# A helical minibinder against a YcxB-like protein

The starting design is a 63-residue minibinder with two helices, modelled against a YcxB-like protein domain-containing protein from Planctomycetia.

Target: MLPFHVAYTLGRRQRVGELLPWLPALAGSLGFGIGGTYLSASVTPWFLLLFLPPVLFYRGLFRLLFDLAVRPTKPVELTVDEFTLWVRTGDERRTLPLAGIIQVFRTDDGWTVLHRDNSTLLVPAGVLTDAQLDYLKAFPRRALAERRAVERAP

Starting binder: SLPEPIMYGIQSLDNMKNFSATVLDFFAFKLGGKEIEELKEEVVSEFDKMIEKLKDIMQEMDN

Predicted complex (target, then binder):
């Protein structure tokens, strides 16, 4: 039945999992830290500016780490209408067009929704009814069918 | 065959793309070069190509 609304809490394990995709980029930022330190000491102090790009990029990670330290769990409110998935996570709100869902798949923690903007949404097991889950799964199935129809066109 | 590693790959590549773009924006601002802006576009394009390939694989997986 549309619209539908569900509420749940993300646990600490799921919150820590949000950090994992940052690891490869952290390796890149170490080069800027080492390079900035070495070159500023060896060539010119202007190389201290090499610290600025990591600082600017990682503000989001620092906010996440701070929020995790203060609130190890967080509430999530999910509202699904005909065209849009509305997500409220604590004080943050975001919207995801349902047509942009690439895949809905089962993980150890529940159901994960992958979207074209590369974001994910985790919904724990037992939060969605079978009808609600089937509704969300219809969108990636429709998108795949459309893609395969285009690929068959000469 | 497992969707989690591919999802992790997509998210990691997206973070690396955004980091690289931030770096190149910084150098373009400081050095003022169209050549650096063109390099940024090429780097972002290569990351996007890799991300799109992984998303295509995810889309075709059975759930």
């Amino acid at each position: 039945m549309l619209p539908f609304h569900v509420a749940y809490t993300l646990g600490r394990r799921q919150r820590v999992g949000e950090l994992l995709p940052w690891l490869p980029a952290l390796a890149g930022s170490l080069g800027f830290g080492i390079g900035g330190t070495y070159l500023s000491a060896s060539v010119t102090p202007w190389f201290l500016l090499l610290f600025l790009p990591p600082v600017l990029f990682y503000r989001g990670l620092f906010r996440l780490l701070f929020d995790l330290a203060v609130r190890p769990t967080k509430p999530v409110e999910l509202t699904v209408d005909e065209f849009t998935l509305w997500v409220r996570t604590g004080d943050e709100r975001r919207t995801l067009p349902l047509a942009g869902i690439i895949q809905v798949f089962r993980t150890d923690d529940g159901w994960t929704v992958l979207h074209r903007d590369n974001s994910t949404l985790l919904v724990p097991a037992g939060v969605l009814t079978d009808a609600q889950l089937d509704y969300l799964k219809a969108f990636p199935r429709r998108a795949l069918a459309e893609r395969r129809a285009v690929e068959r066109a000469p | 065959s497992l969707p989690e590693p591919i999802m992790y790959g997509i998210q990691s590549l997206d973070n690396m793309k955004n980091f690289s773009a931030t770096v190149l924006d910084f150098f373009a601002f400081k050095l003022g070069g169209k050549e650096i802006e063109e390099l940024k576009e090429e780097v972002v394009s290569e990351f996007d190509k890799m991300i799109e390939k992984l998303k295509d694989i995810m889309q075709e997986m059975d759930n």

Every structure and binding effect described here is computed rather than measured.

Binder helix 1 runs from the target's strands at F105 and T120, past its P21, to a hydrophobic helical surface around its F57. Helix 2 and the tail meet target Q103, N118 and R147. Each mutant carries two substitutions and is compared with the template, the best design so far.

## Helix 1 and its neighbors

The E4G/F19W mutant is predicted to bind less well than the template. G4 gives up the contact with target T107, although it also removes a negative charge near target D108. W19 keeps target F32 and F57, trading G28 and S29 for A25 and P53. Either the bulkier ring or glycine's poor helix propensity could be responsible.

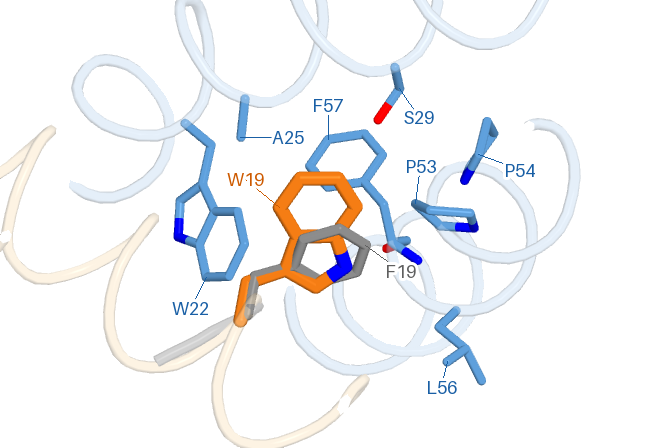
F19W near target A25, P53 and F57, with the old binder laid onto the new pose, the old side chain gray, the new one orange and target residues blue. Dashes in these pictures mark polar contacts in a single prediction; the text follows the consensus of the predictions, so the two can differ.

Judged against the template, F26I/M58F confers greatly diminished predicted binding, and no reliable pose emerges. In the template, F26 rests on target L49, L52 and P53, while M58 lies against target F105 and L114. A rigid ring may fit poorly where flexible methionine sits, but there are no new contacts to check.

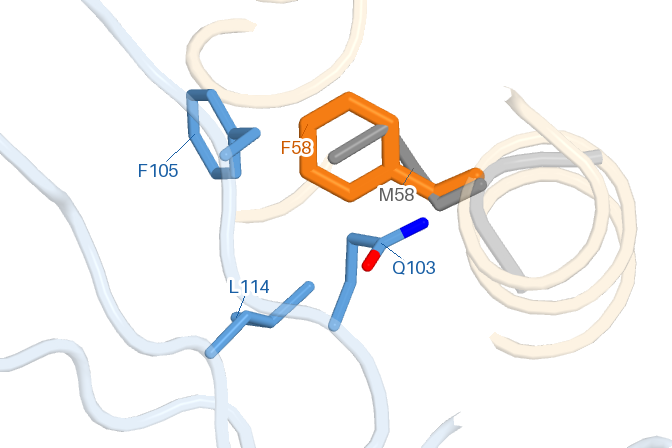
M58F beside target Q103, F105 and L114.

For the binder carrying D14T/F19M, modelled association is disfavored relative to the template. T14 preserves the hydrogen bond to target N118. M19 keeps target F57 and adds A25 but loses G28, S29 and F32, so reduced packing is a possible cause.

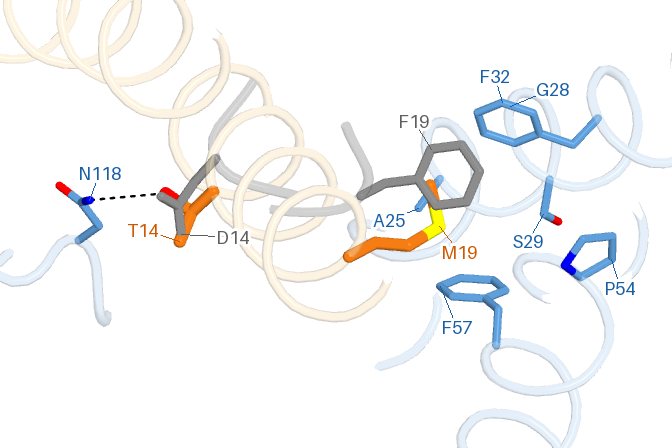
F19M and D14T, with target A25, F32, F57 and N118.

The P3Q/N15I pair increases predicted affinity, and this mutant becomes the template. Q3 touches target F105 as proline did. N15 offered a hydrogen bond to the backbone of target P21, whereas I15 packs against target P21, W22, A25 and F57, and binder S12 now bonds to that backbone. A nonpolar side chain plausibly suits these greasy surroundings, though Q3 may share the credit.

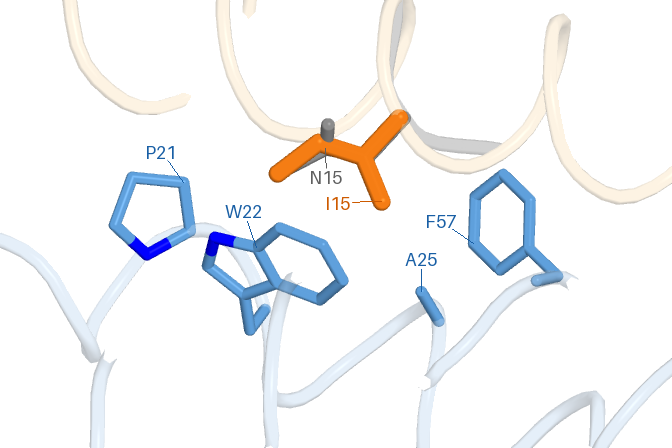
N15I among target P21, W22, A25 and F57.

## Helix 2 and the face of helix 1

The computed affinity of Q3I/E60K trails the template's by a wide margin. I3 still contacts target F105. K60, however, loses the salt bridge with target R147 and only grazes E151. Placing a positive charge beside arginine is the likelier problem.

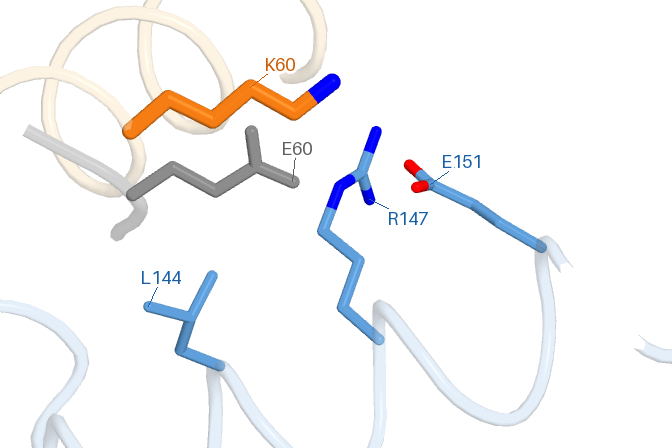
E60K near target L144, R147 and E151.

With F19H/I51L, the prediction is an improvement, and the template now takes on both substitutions. F19 was touching target S29, F32, P54, F57 and Y58; the smaller, more polar H19 keeps just F57 and Y58. L51 settles against target N118, which isoleucine scarcely reached, and binder I10, Q11 and K55 gain packing on target L114, T120 and R116, respectively. Closer seating on the strands may explain the gain, but neither substitution is tested alone.

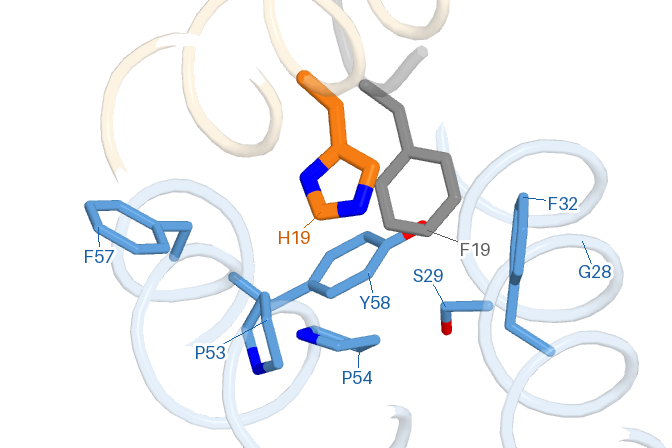
F19H with target S29, F32, F57 and Y58.

Judged against the new template, D14N/F27L confers essentially no change in predicted binding, so neither is kept. N14 holds the hydrogen bond to target N118, suggesting that this bond needs no negative charge. L27 reaches target L49 and L52, where F27 only brushed P53, without a net benefit.

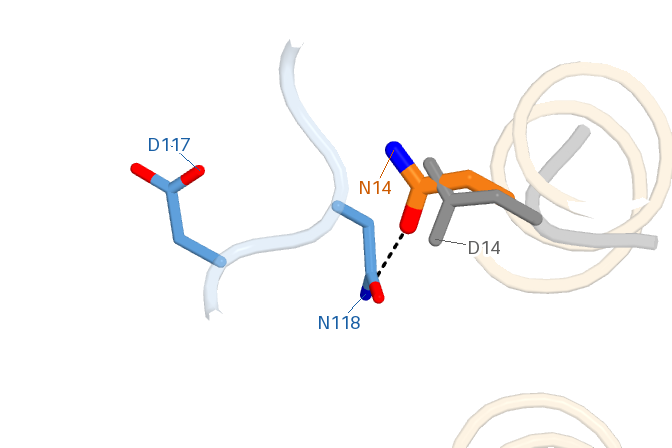
D14N beside target D117 and N118.

For I15Y/M58Y, predicted association is strongly disfavored, and the binder cannot be placed with confidence. The template's I15 fits against target P21 and W22, and its M58 against target Q103, F105 and L114. Tyrosine could crowd either site. As with M58F, an aromatic ring at 58 coincides with an uncertain pose.

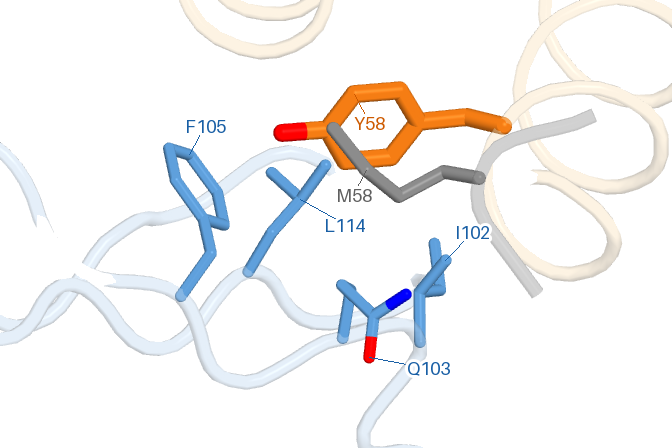
M58Y with target I102, Q103, F105 and L114.

## Around target T120 and R147

The Q11W/F26I pair decreases modelled affinity. W11 touches target E18 and P21 but forfeits glutamine's hydrogen bond and packing with T120. I26 exchanges target P53 and F57 for L56. Both losses could matter. Since F26I retains a pose here, suspicion for the earlier F26I/M58F result shifts toward M58F.

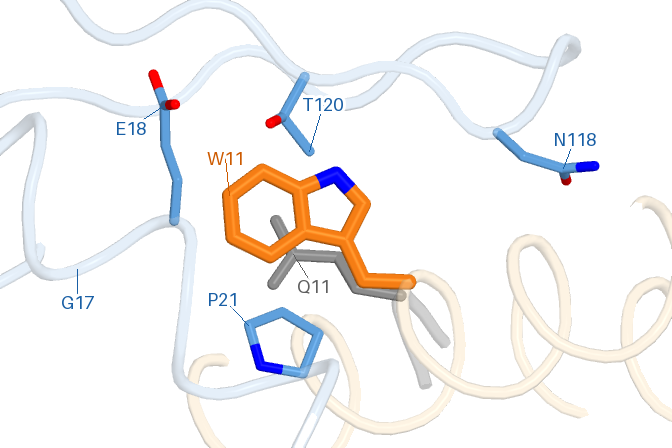
Q11W near target E18, P21 and T120.

The affinity expected for K55P/E60D falls far below the template's, with no dependable pose. K55 normally lies along target I102 and R116, hydrogen bonding to the R116 backbone and to N118. Proline cannot supply these bonds and tends to break helices. D60 keeps the charge with which E60 pairs with target R147 and R148, making proline the stronger suspect.

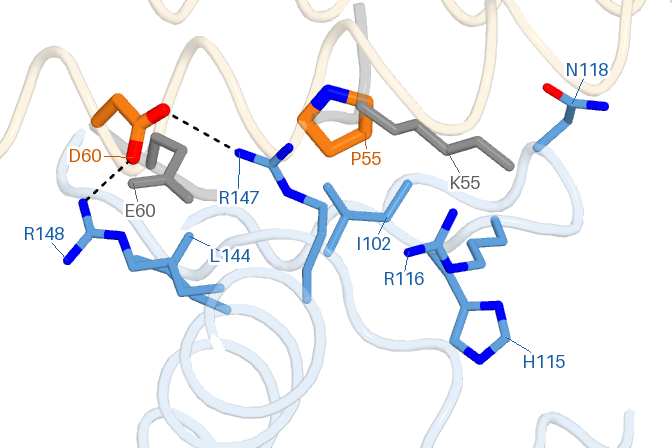
K55P and E60D, with target R116, N118, R147 and R148.

For Q11Y/E60D, the prediction is a steep decline. Y11 retains target P21 but, like tryptophan, loses T120. The shorter D60 bridges to target R147 but no longer to R148. Both aromatic replacements at 11 thus point toward the value of glutamine's hydrogen bond, although D60 may contribute here.

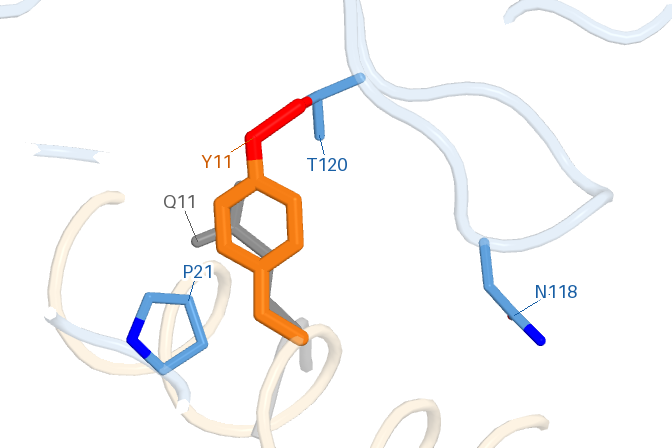
Q11Y near target P21, N118 and T120.

Judged against the template, D56W/E60D leaves predicted binding about the same and is not retained. W56 replaces a salt bridge to target R147 with packing and a backbone hydrogen bond, and also bonds to target E151. D60 reaches both target arginines this time. Aspartate at 60 can therefore be accommodated, at least alongside W56.

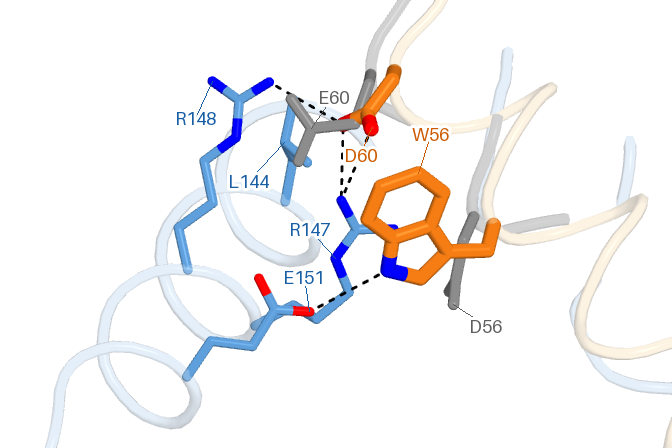
E60D and D56W facing target R147, R148 and E151.

## The middle and edges of the interface

For the binder carrying S12K/I15F, computed association is heavily disfavored. K12 touches target P24 but loses serine's hydrogen bond to the P21 backbone. F15 also leaves target P21, contacting W22, A25 and F57, while binder Q11 and M16 lose packing on target T120 and A25. The larger side chains may displace this stretch of helix.

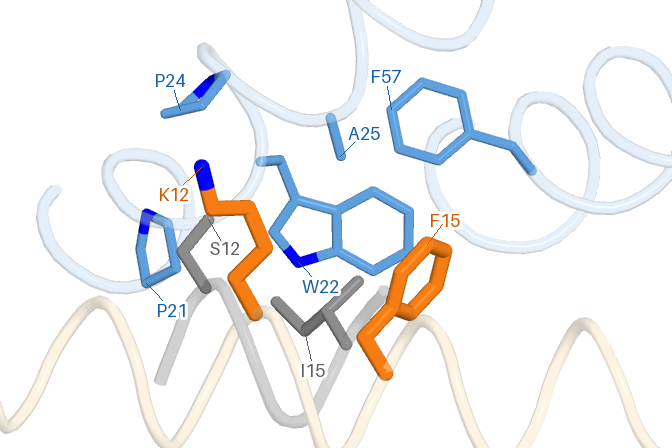
I15F and S12K among target P21, W22, P24, A25 and F57.

The E4N/Q59M pair does not appreciably alter predicted affinity, and the template stands. N4 makes only glancing contact with target F105 and T107. M59 gives up target L144 and a hydrogen bond to R147, packing instead against I102, A143 and R147. Nonpolar contact may compensate for the lost bond.

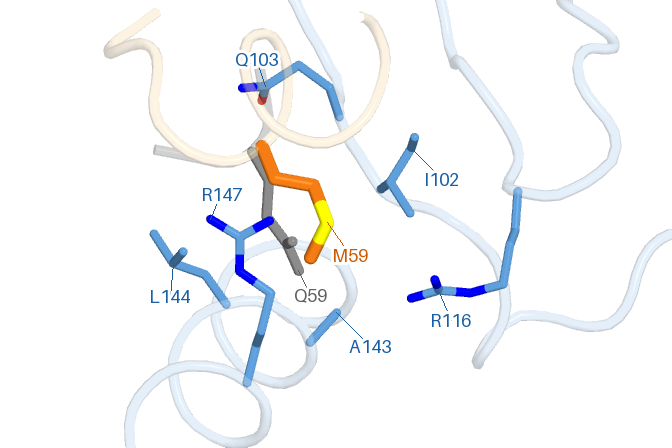
Q59M near target I102, A143, L144 and R147.

The modelled affinity of Q3R/F27I trails that of the template. R3 still rests on target F105, and I27 reaches target L49 and L52 much as leucine did. Binder N63 loses its hydrogen bond to the backbone of target V104, but the contacts offer no clear explanation beyond that.

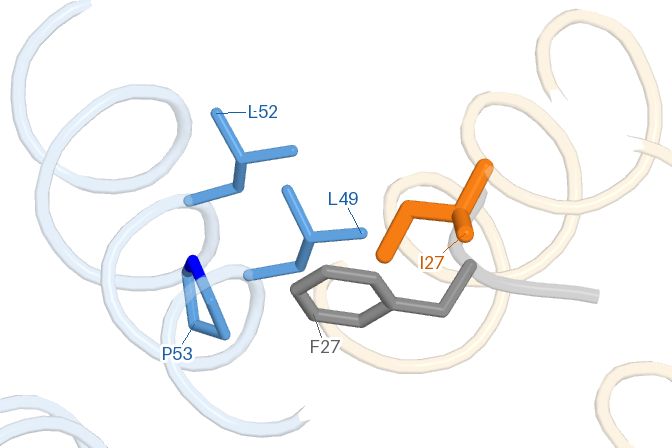
F27I beside target L49, L52 and P53.

## Along the target's strands

With K55D/M61S, the prediction is a large decline, and the pose is unresolved. Aspartate is short and negative, so it is unlikely to reproduce lysine's hydrogen bonds to the backbone of target R116 and to N118. M61 bonds to target Q103 through its backbone, which serine could also do in principle. As with K55P, losing lysine seems the more probable cause.

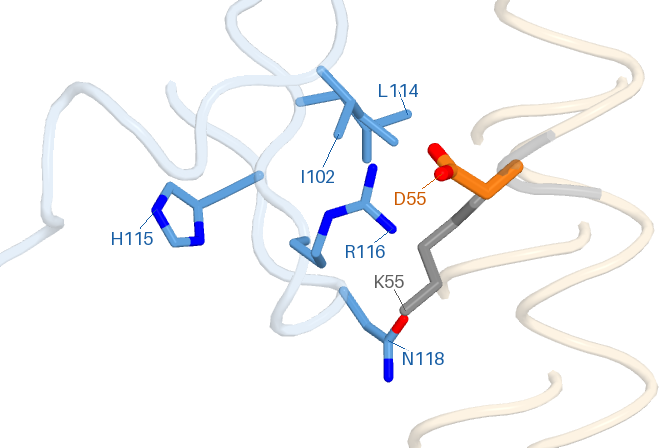
K55D with target I102, R116 and N118, the mutant laid onto the earlier design's pose.

Judged against the template, M58R/E60Q confers much weaker predicted binding. R58 still contacts target Q103 and F105 but leaves L114, and neutral Q60 loses the salt bridges to target R147 and R148. Binder K55 also loses its bond to the backbone of target R116. Adding charge at a nonpolar site and removing it beside the arginines could both be costly.

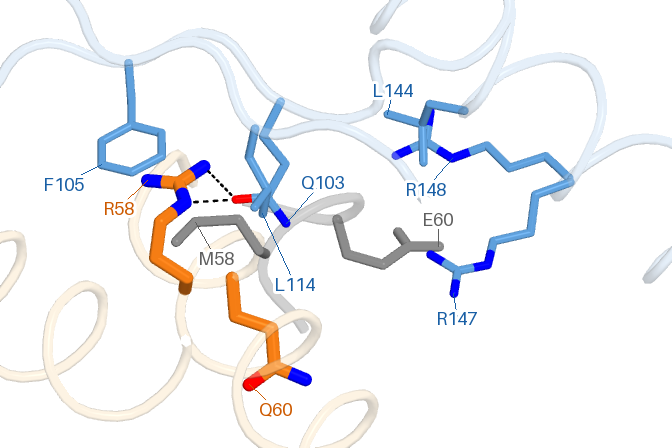
M58R and E60Q, with target Q103, F105, L114, R147 and R148.

For M7Q/L51V, predicted association is markedly disfavored. Q7 keeps target F105 and T120 but loses T112, and the shorter V51 hardly reaches target N118. Binder I10 and Q11 lose the packing on target L114 and T120 that arrived with F19H/I51L. A more polar residue at 7 and a smaller one at 51 may together loosen the fit against the strands.

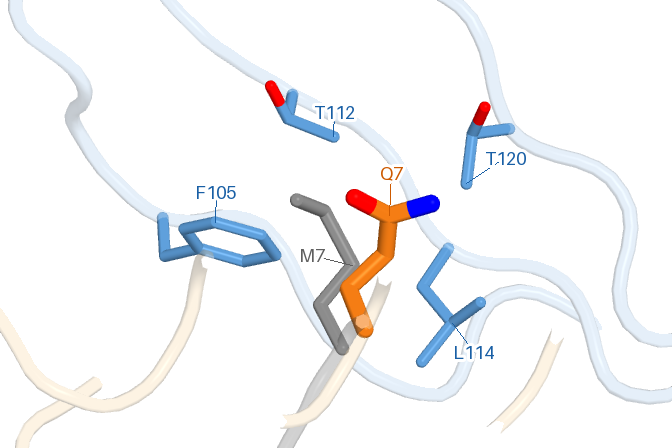
M7Q among target F105, T112, L114 and T120.

## The whole interface

The best design overall carries P3Q, N15I, F19H and I51L. It is predicted to bind far better than the starting design, with a confidently modelled interface.

Final binder: SLQEPIMYGIQSLDIMKNHSATVLDFFAFKLGGKEIEELKEEVVSEFDKMLEKLKDIMQEMDN

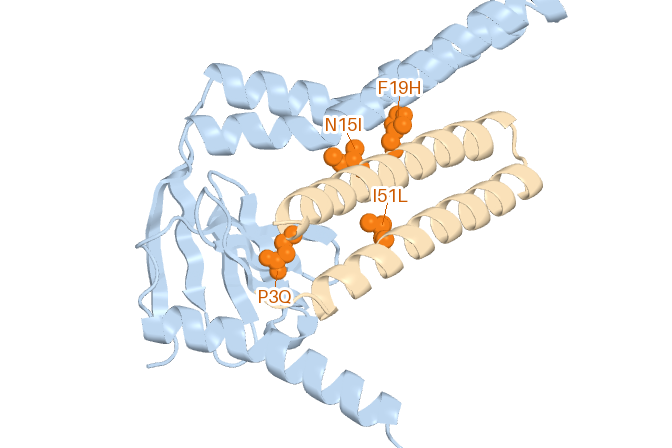
The final complex, with the target pale blue, the binder pale orange and the side chains that differ from the start as orange spheres.

Because substitutions come in pairs, preferences at single positions are inferences. The predictions favor flexible nonpolar side chains against the target's strands: methionine at binder positions 7 and 58 around target F105, and leucine at 51 beside target N118. Against the target's helices, they favor isoleucine at 15 on P21 and W22, histidine at 19 by F57 and Y58, and keeping phenylalanine at 26.

The favored polar anchors are binder Q11 to target T120, a small hydrogen-bond donor at 12 to the backbone of target P21, binder K55 to target R116 and N118, and an acid at 60 facing target R147 and R148. Binder positions 14, 56 and 59 appear more permissive, and extra packing at 27 brings no evident gain. The predictions argue against aromatic rings at 11, 15 or 58, arginine at 58, proline or aspartate at 55, and neutralizing or reversing the charge at 60.